Editing a minibinder against an IrrE N-terminal-like domain

The starting design is a 63-residue minibinder, with a short strand and two helices, that sits against an IrrE N-terminal-like domain-containing protein from Bacillaceae.

Target sequence: MLPNKVKVVGIEYKVIEKDVVEINGNLNYSGGCFHREAEIQVRKDASKDRKEQIFIHELVHAILNEAGYDNHEEEMVERFGIVLHQVLKDNDLQFINKHKHLSTP

Starting design: MEFNLDDEDDVEALAELIADALYEAAREAQEESGESEEYLGGLSREQFYRIALMFVRAWRSAN

Predicted structure:
């Protein structure tokens, strides 16, 4: 399940699953990164693994933008996303008991 | 490997691992193109580390 938000450097991006992701009138996109709105959109009908891959791709766009790159080639974003997704799948990422204990009412 | 993202040492270690992977991918892309600097081949290892660190911290913030 995708998160609802992600903080990129100092900017909080909303993460939204949508039926349609439209960019410049084209409705065939799997995802999009909208810097002015600080929003990442992902097609909700994609499989779980595919949604994660799309999210990472769009997150790379956001990172490069916030790192000061005005022009990031789609090939670069694709290659970064593949590498990042592979690293995440090949390693166990854990958190110290930050929110592990749930109170019962 | 196991990384605890609430531990800054582990965040940095994961960023180093990612930076190495990105740097290697950039080197391979440059070799494949046969041209001068590719977009990926124009970044230093330190710049890859900075990008990797931003990614790990962003990922942590989402989880």
């Amino acid at each position: 399940m995708l998160p609802n938000k992600v903080k990129v450097v100092g900017i909080e991006y909303k993460v939204i699953e949508k039926d349609v992701v439209e960019i410049n009138g084209n409705l065939n996109y799997s995802g999009g990164c909208f810097h002015r709105e600080a929003e990442i959109q992902v097609r909700k009908d994609a499989s779980k693994d595919r949604k994660e891959q799309i999210f990472i791709h769009e997150l790379v766009h956001a990172i490069l933008n916030e790192a000061g790159y005005d022009n990031h080639e789609e090939e670069m974003v694709e290659r970064f996303g593949i590498v990042l997704h592979q690293v995440l799948k090949d390693n166990d990422l854990q958190f110290i008991n930050k929110h592990k204990h749930l109170s019962t009412p | 490997m196991e990384f605890n993202l609430d531990d800054e040492d582990d965040v940095e270690a994961l960023a180093e691992l990612i930076a190495d992977a990105l740097y290697e991918a950039a080197r391979e892309a440059q070799e494949e193109s046969g041209e001068s600097e590719e977009y990926l081949g124009g970044l230093s290892r330190e710049q890859f580390y900075r990008i990797a660190l931003m990614f790990v911290r962003a990922w942590r913030s989402a989880n």

All structures and binding effects here are computed, not measured, and may be mistaken.

The binder's strand pairs with target Asp92 and Gln94 through backbone hydrogen bonds. Its first helix lies along target Arg79, Phe80 and Val87, and its second covers a largely nonpolar surface that includes target Ile56, Ile63 and Leu88. Each trial edits the running best, initially this design.

Problem: Would you expect Asp6Ser to help this binder engage the target?

Solution: Yes, it is predicted to help. In the loop after the binder's strand, Asp6 rests against target Phe95 and Ile96 and hydrogen bonds to the latter's backbone. The smaller, uncharged serine only grazes that stretch, so the contacts do not explain the gain. Ser6 is carried forward.

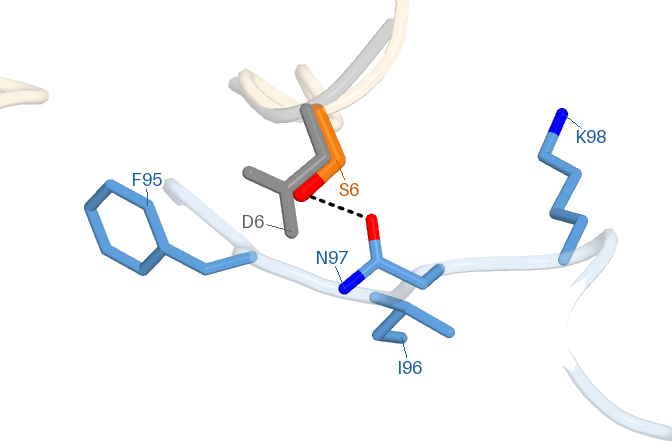
Asp6Ser beside target Phe95, Ile96 and Asn97, with the old side chain gray, the new one orange and target residues blue. Only one of the repeated predictions is pictured each time, with dashes for its possible hydrogen bonds; the discussion ignores those that don't recur across predictions.

Problem: Is the Glu2Thr variant predicted to bind more tightly than the running best?

Solution: No, predicted binding is essentially unchanged. On the binder's strand, Glu2 lies near the similarly charged target Asp92. Threonine removes that pairing and touches both target Asp92 and Gln94, which suggests any repulsion costs little. The edit is not kept.

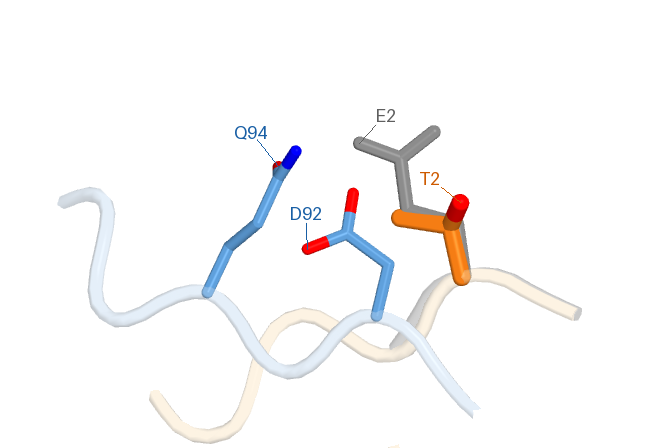
Glu2Thr with target Asp92 and Gln94.

Problem: Choose one label for Leu17Phe with Phe55Leu: beneficial, detrimental, or neutral.

Solution: Detrimental, with a large predicted loss. Binder Leu17, in the first helix, touches target Val87, while binder Phe55, in the second, nestles among target Leu59, Ile63, Leu84 and Leu88. The variant cannot be placed reliably on the target. Crowding at one site or a gap at the other could be responsible. Both edits are dropped.

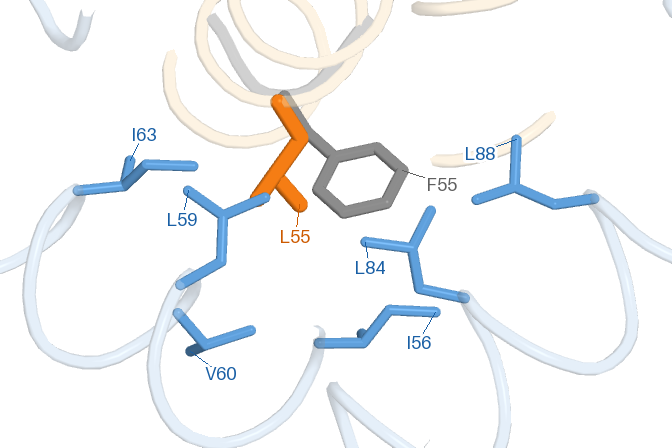
Phe55Leu among target Leu59, Ile63, Leu84 and Leu88.

Problem: Does Glu2Tyr with Leu5Met leave binding intact?

Solution: Yes, predicted binding is essentially untouched. Binder Tyr2 trades contact with target Asp92 for a hydrogen bond to target Gln94. Binder Met5 keeps leucine's backbone pairing and adds contact with target Leu93, but binder Asn4 loses its hold on target Ile96. These shifts may cancel, and neither edit is kept.

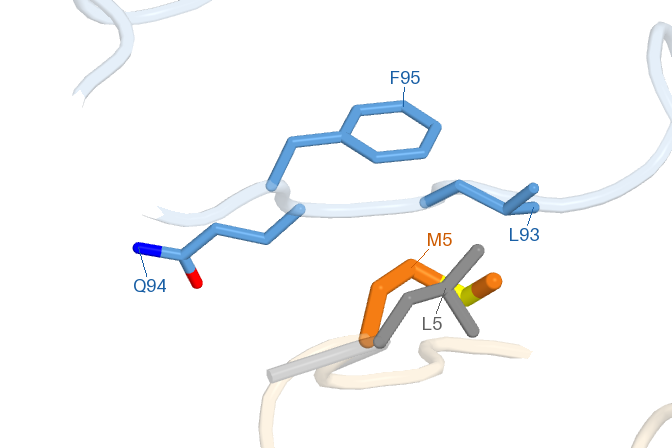
Leu5Met with target Leu93, Gln94 and Phe95.

Problem: Would you expect Ala29Asp with Phe55Met to help engagement?

Solution: No, the pair should hinder it severely. In the binder's first helix, Asp29 forms a salt bridge with target Arg79, which alanine only brushed. Binder Met55 reaches target Val60 but loses target Leu59 and Leu88. A flexible chain may fill this hollow less well than a ring, though the edits are not tested separately. Both are discarded.

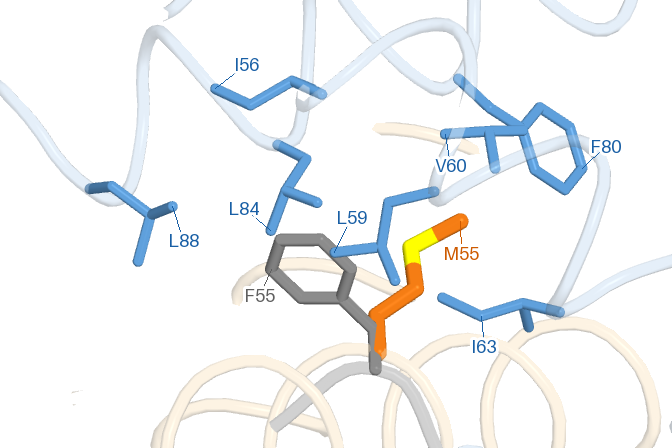
Phe55Met among target Leu59, Val60, Ile63, Leu84 and Leu88.

Problem: Is the variant with Asn4Asp, Tyr39Ser and Trp59Val predicted to bind more tightly than the running best?

Solution: No, predicted binding is weaker. On the binder's strand, Asp4 loses asparagine's hydrogen bond to the backbone of target Ile96. In its second helix, Trp59 spans target Phe55, Ile56 and Leu88, whereas the small valine reaches only Leu88. Either loss could matter; binder loop position 39 makes little contact before or after. None is kept.

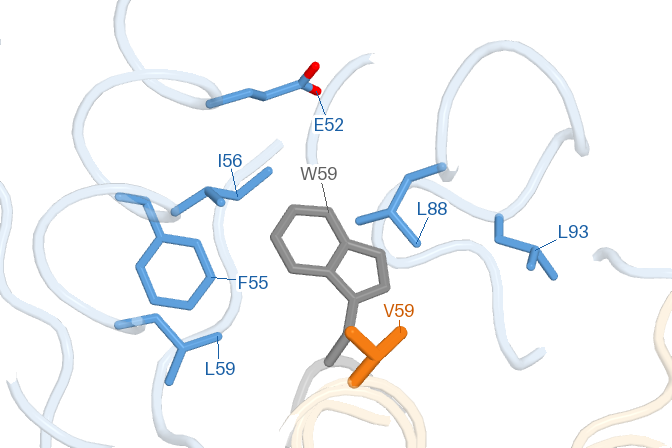
Trp59Val with target Phe55, Ile56 and Leu88.

Problem: Choose one label for Glu2Thr with Ser33His: beneficial, detrimental, or neutral.

Solution: Beneficial, by prediction. In the binder's first helix, Ser33 has no lasting contact, but the longer histidine reaches target Glu75 and hydrogen bonds to it. Binder Thr2 again touches target Asp92 and Gln94. Since Glu2Thr alone was neutral, histidine is the likely source of the gain. Both edits enter the running best.

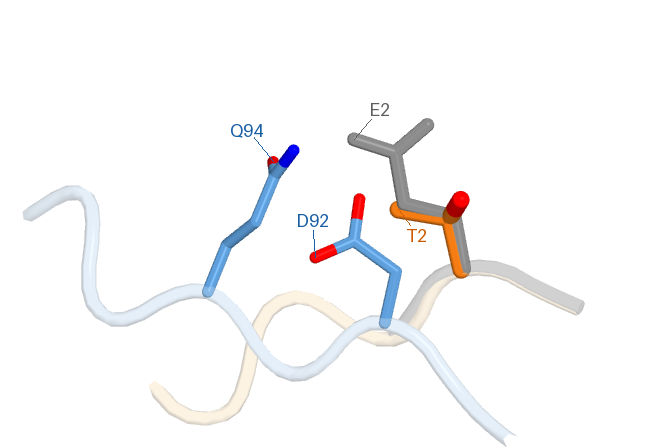
Glu2Thr beside target Asp92 and Gln94.

Problem: Does Ser61Met leave binding intact?

Solution: No, it is predicted to impair binding. Near the end of the binder's second helix, Ser61 hydrogen bonds to the backbone of target Lys7. Methionine still touches that residue but has no hydroxyl, and the missing bond probably explains the loss. Serine stays.

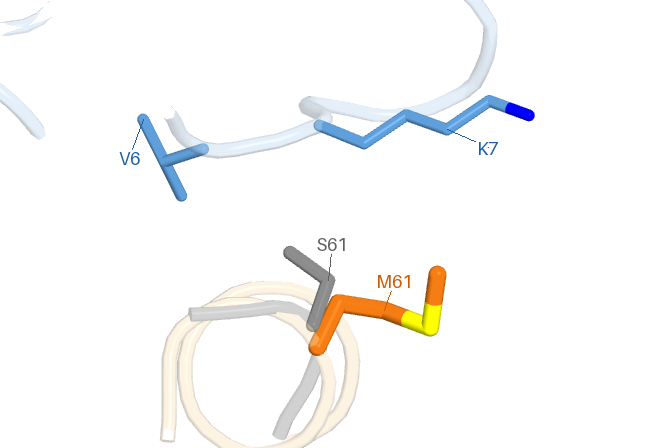
Ser61Met with target Val6 and Lys7.

Problem: Would you expect Phe3Tyr to help engagement?

Solution: No, predicted engagement seems unaffected. Either ring on the binder's strand lies against target Asn91 and Leu93, with the same backbone pairing. The added hydroxyl finds no evident partner, and binder Leu17 loses touch with target Val87 at no apparent cost. Phenylalanine stays.

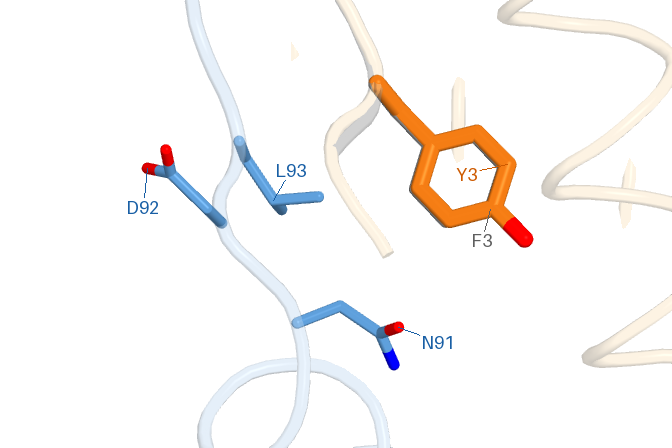
Phe3Tyr with target Asn91, Asp92 and Leu93.

Problem: Is the variant with Thr2Glu and Tyr39Phe predicted to bind more tightly than the running best?

Solution: No, predicted binding is about the same. Binder Glu2 brings its charge back beside target Asp92 but also hydrogen bonds to target Gln94. Binder Phe39 skims target Glu75, where tyrosine had no stable contact. Both positions appear permissive, and the running best stands.

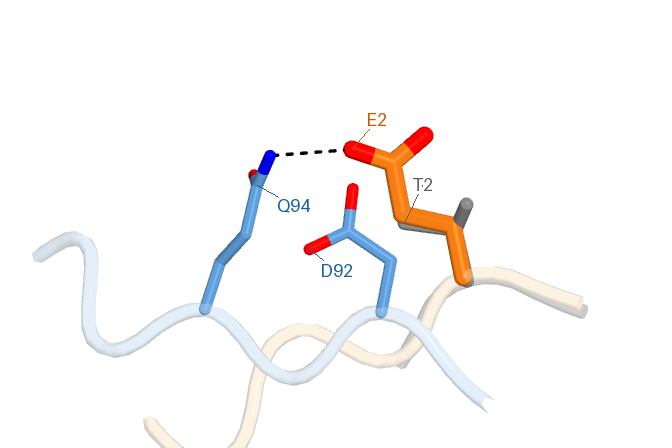
Thr2Glu with target Asp92 and Gln94.

Problem: Choose one label for Ser6His, Met54Tyr and Trp59Tyr together: beneficial, detrimental, or neutral.

Solution: Neutral, by prediction. Binder Ser6, which in the running best hydrogen bonds to the backbone of target Ile96, gives way to a histidine lying along target Phe95 to Asn97. In the binder's second helix, Tyr54 keeps target Val9 and Ala67 but loses Ile63. Binder Tyr59 keeps target Ile56 and Leu88 and exchanges target Phe55 for Leu93 and Phe95, so another aromatic ring seems able to replace tryptophan. None is carried forward.

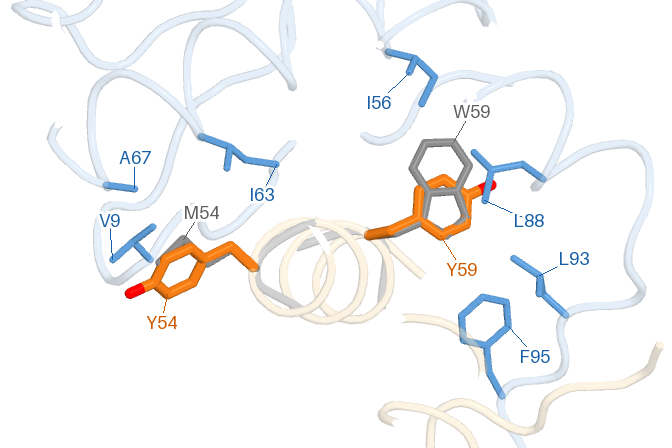
Trp59Tyr and Met54Tyr with target Val9, Ile56, Ala67, Leu88 and Phe95.

Problem: Do Leu22Gln, Ile51Lys and Phe55Pro together leave binding intact?

Solution: No, they are predicted to impair it greatly. Binder Leu22 touches target Phe80, binder Ile51 touches target Tyr69, and binder Phe55 fills the leucine-rich hollow. No dependable bound arrangement emerges for the variant. Polar and charged groups suit these greasy surfaces poorly, and proline can break a helix, so any of the edits could contribute. All are dropped.

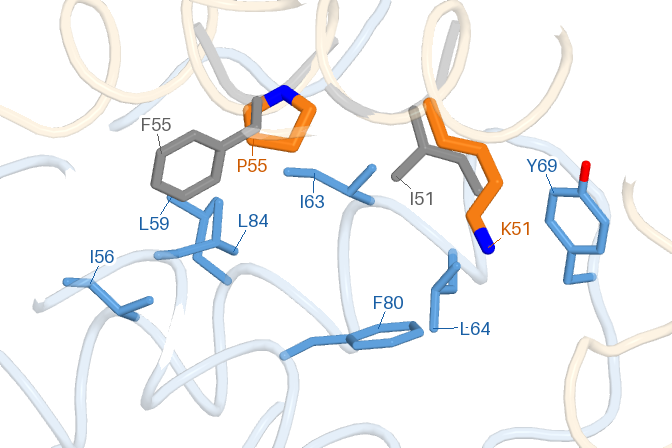
Phe55Pro and Ile51Lys laid onto the earlier design's pose, near target Leu59, Ile63, Tyr69 and Leu84.

Problem: Would you expect Phe55Tyr to help engagement?

Solution: No, it should hinder engagement severely. Binder Tyr55 keeps phenylalanine's contacts with target Leu59, Ile63 and Leu84 but loses Leu88. The only chemical difference is a hydroxyl, which probably finds neither room nor a hydrogen-bond partner among these nonpolar side chains. Phenylalanine stays.

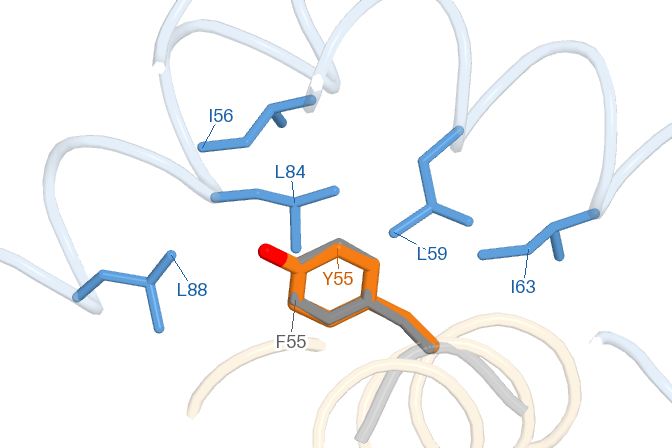
Phe55Tyr among target Leu59, Ile63, Leu84 and Leu88.

Problem: Is the variant with Thr2Glu, Ala29Leu and Ile51Leu predicted to bind more tightly than the running best?

Solution: Yes, predicted binding is tighter. Binder Leu29 keeps alanine's contacts with target Met76 and Arg79 and extends to Glu75. In the binder's second helix, Leu51 meets target Leu64, whereas isoleucine met target Tyr69. Binder Glu2 returns beside target Asp92. Position 2 has mattered little, so better nonpolar packing by one or both leucines is the likely cause. All three edits are carried forward.

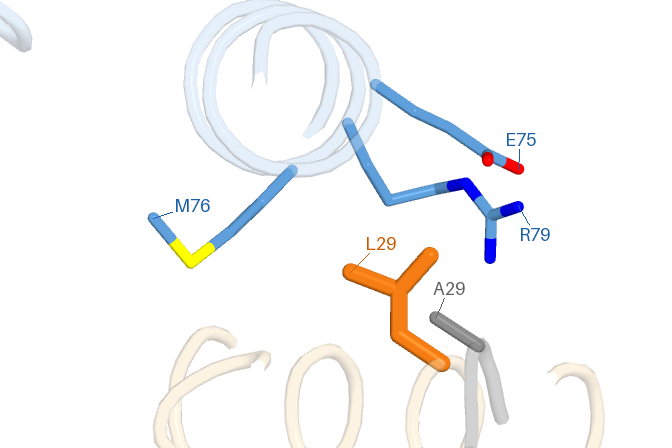
Ala29Leu with target Glu75, Met76 and Arg79.

Problem: Choose one label for Met1Gly with Phe3Tyr: beneficial, detrimental, or neutral.

Solution: Neutral, by prediction. At the binder's tip, Gly1 keeps the backbone bond to target Asp92 and adds one to target Asn91, while binder Tyr3 repeats phenylalanine's contacts. Position 1 appears to work through its backbone, making the side chain dispensable. Neither edit is kept.

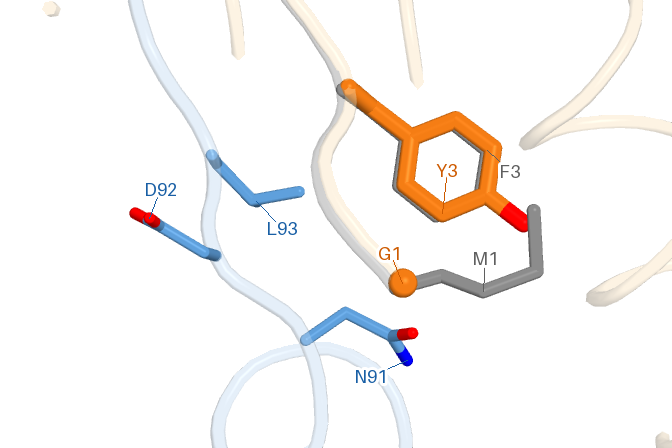
Phe3Tyr and Met1Gly with target Asn91, Asp92 and Leu93.

Problem: Do Glu2Thr, Phe3Tyr and Tyr39Ser together leave binding intact?

Solution: Yes, predicted binding hardly moves. The binder's strand edits behave as before. Binder Tyr39, now resting on target Glu73, becomes a serine that only brushes that area, and binder His33 packs less against target Glu75. This tolerance suggests the earlier loss involving Tyr39Ser came from Asn4Asp, Trp59Val or both. The running best stands.

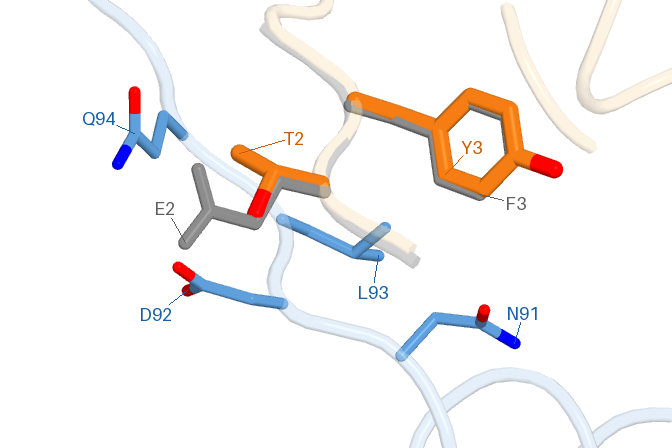
Phe3Tyr and Glu2Thr with target Asn91, Asp92, Leu93 and Gln94.

Problem: Would you expect Phe48Asn to help engagement?

Solution: No, it should hinder engagement greatly. In the binder's second helix, Phe48 lies against target Phe80, which the small, polar asparagine scarcely reaches. Binder Ala25 also loses target Phe80, and binder Leu22 shifts from target Leu84 to Val83. The ring probably both covers the target and braces the binder's helices. Phenylalanine stays.

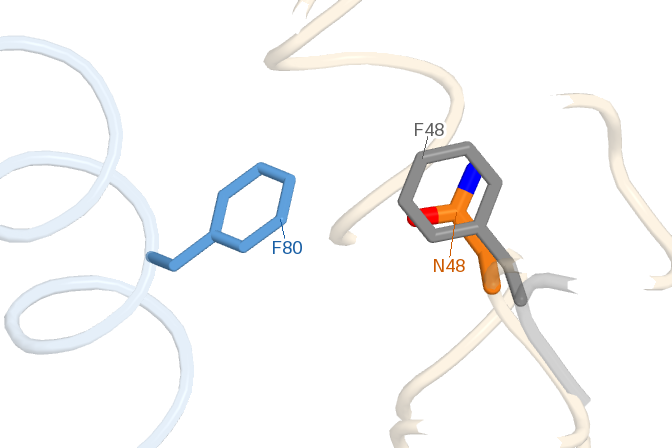
Phe48Asn with target Phe80.

The overall best design carries Asp6Ser, Ala29Leu, Ser33His and Ile51Leu. It is predicted to bind far better than the start, with a confidently modelled interface.

Final design: MEFNLSDEDDVEALAELIADALYEAARELQEEHGESEEYLGGLSREQFYRLALMFVRAWRSAN

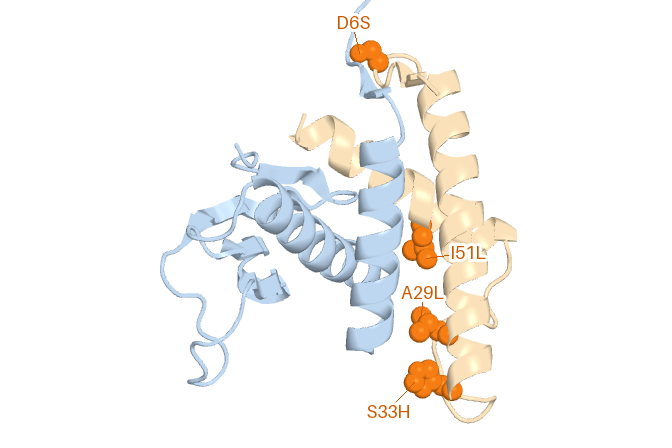
The final complex, with the target pale blue, the binder pale orange and side chains that differ from the start as orange spheres.

The predictions favor a nonpolar center: binder Phe55 among target Leu59, Ile63, Leu84 and Leu88, and binder Phe48 against target Phe80. A large aromatic seems preferred at binder position 59. Around these, they favor binder Leu29 and Leu51, supported only as a pair, and hydrogen bonds from binder His33 to target Glu75 and from binder Ser61 to the backbone of target Lys7. Serine is preferred to aspartate at binder position 6, for unclear reasons.

The binder's strand keeps its backbone pairing with target Asp92 and Gln94 in the favored designs, while binder positions 1, 2, 3 and 39 tolerate the substitutions tried. The predictions argue against giving up the Ser61 hydroxyl, putting a small polar residue at binder position 48, or replacing binder Phe55, even with tyrosine.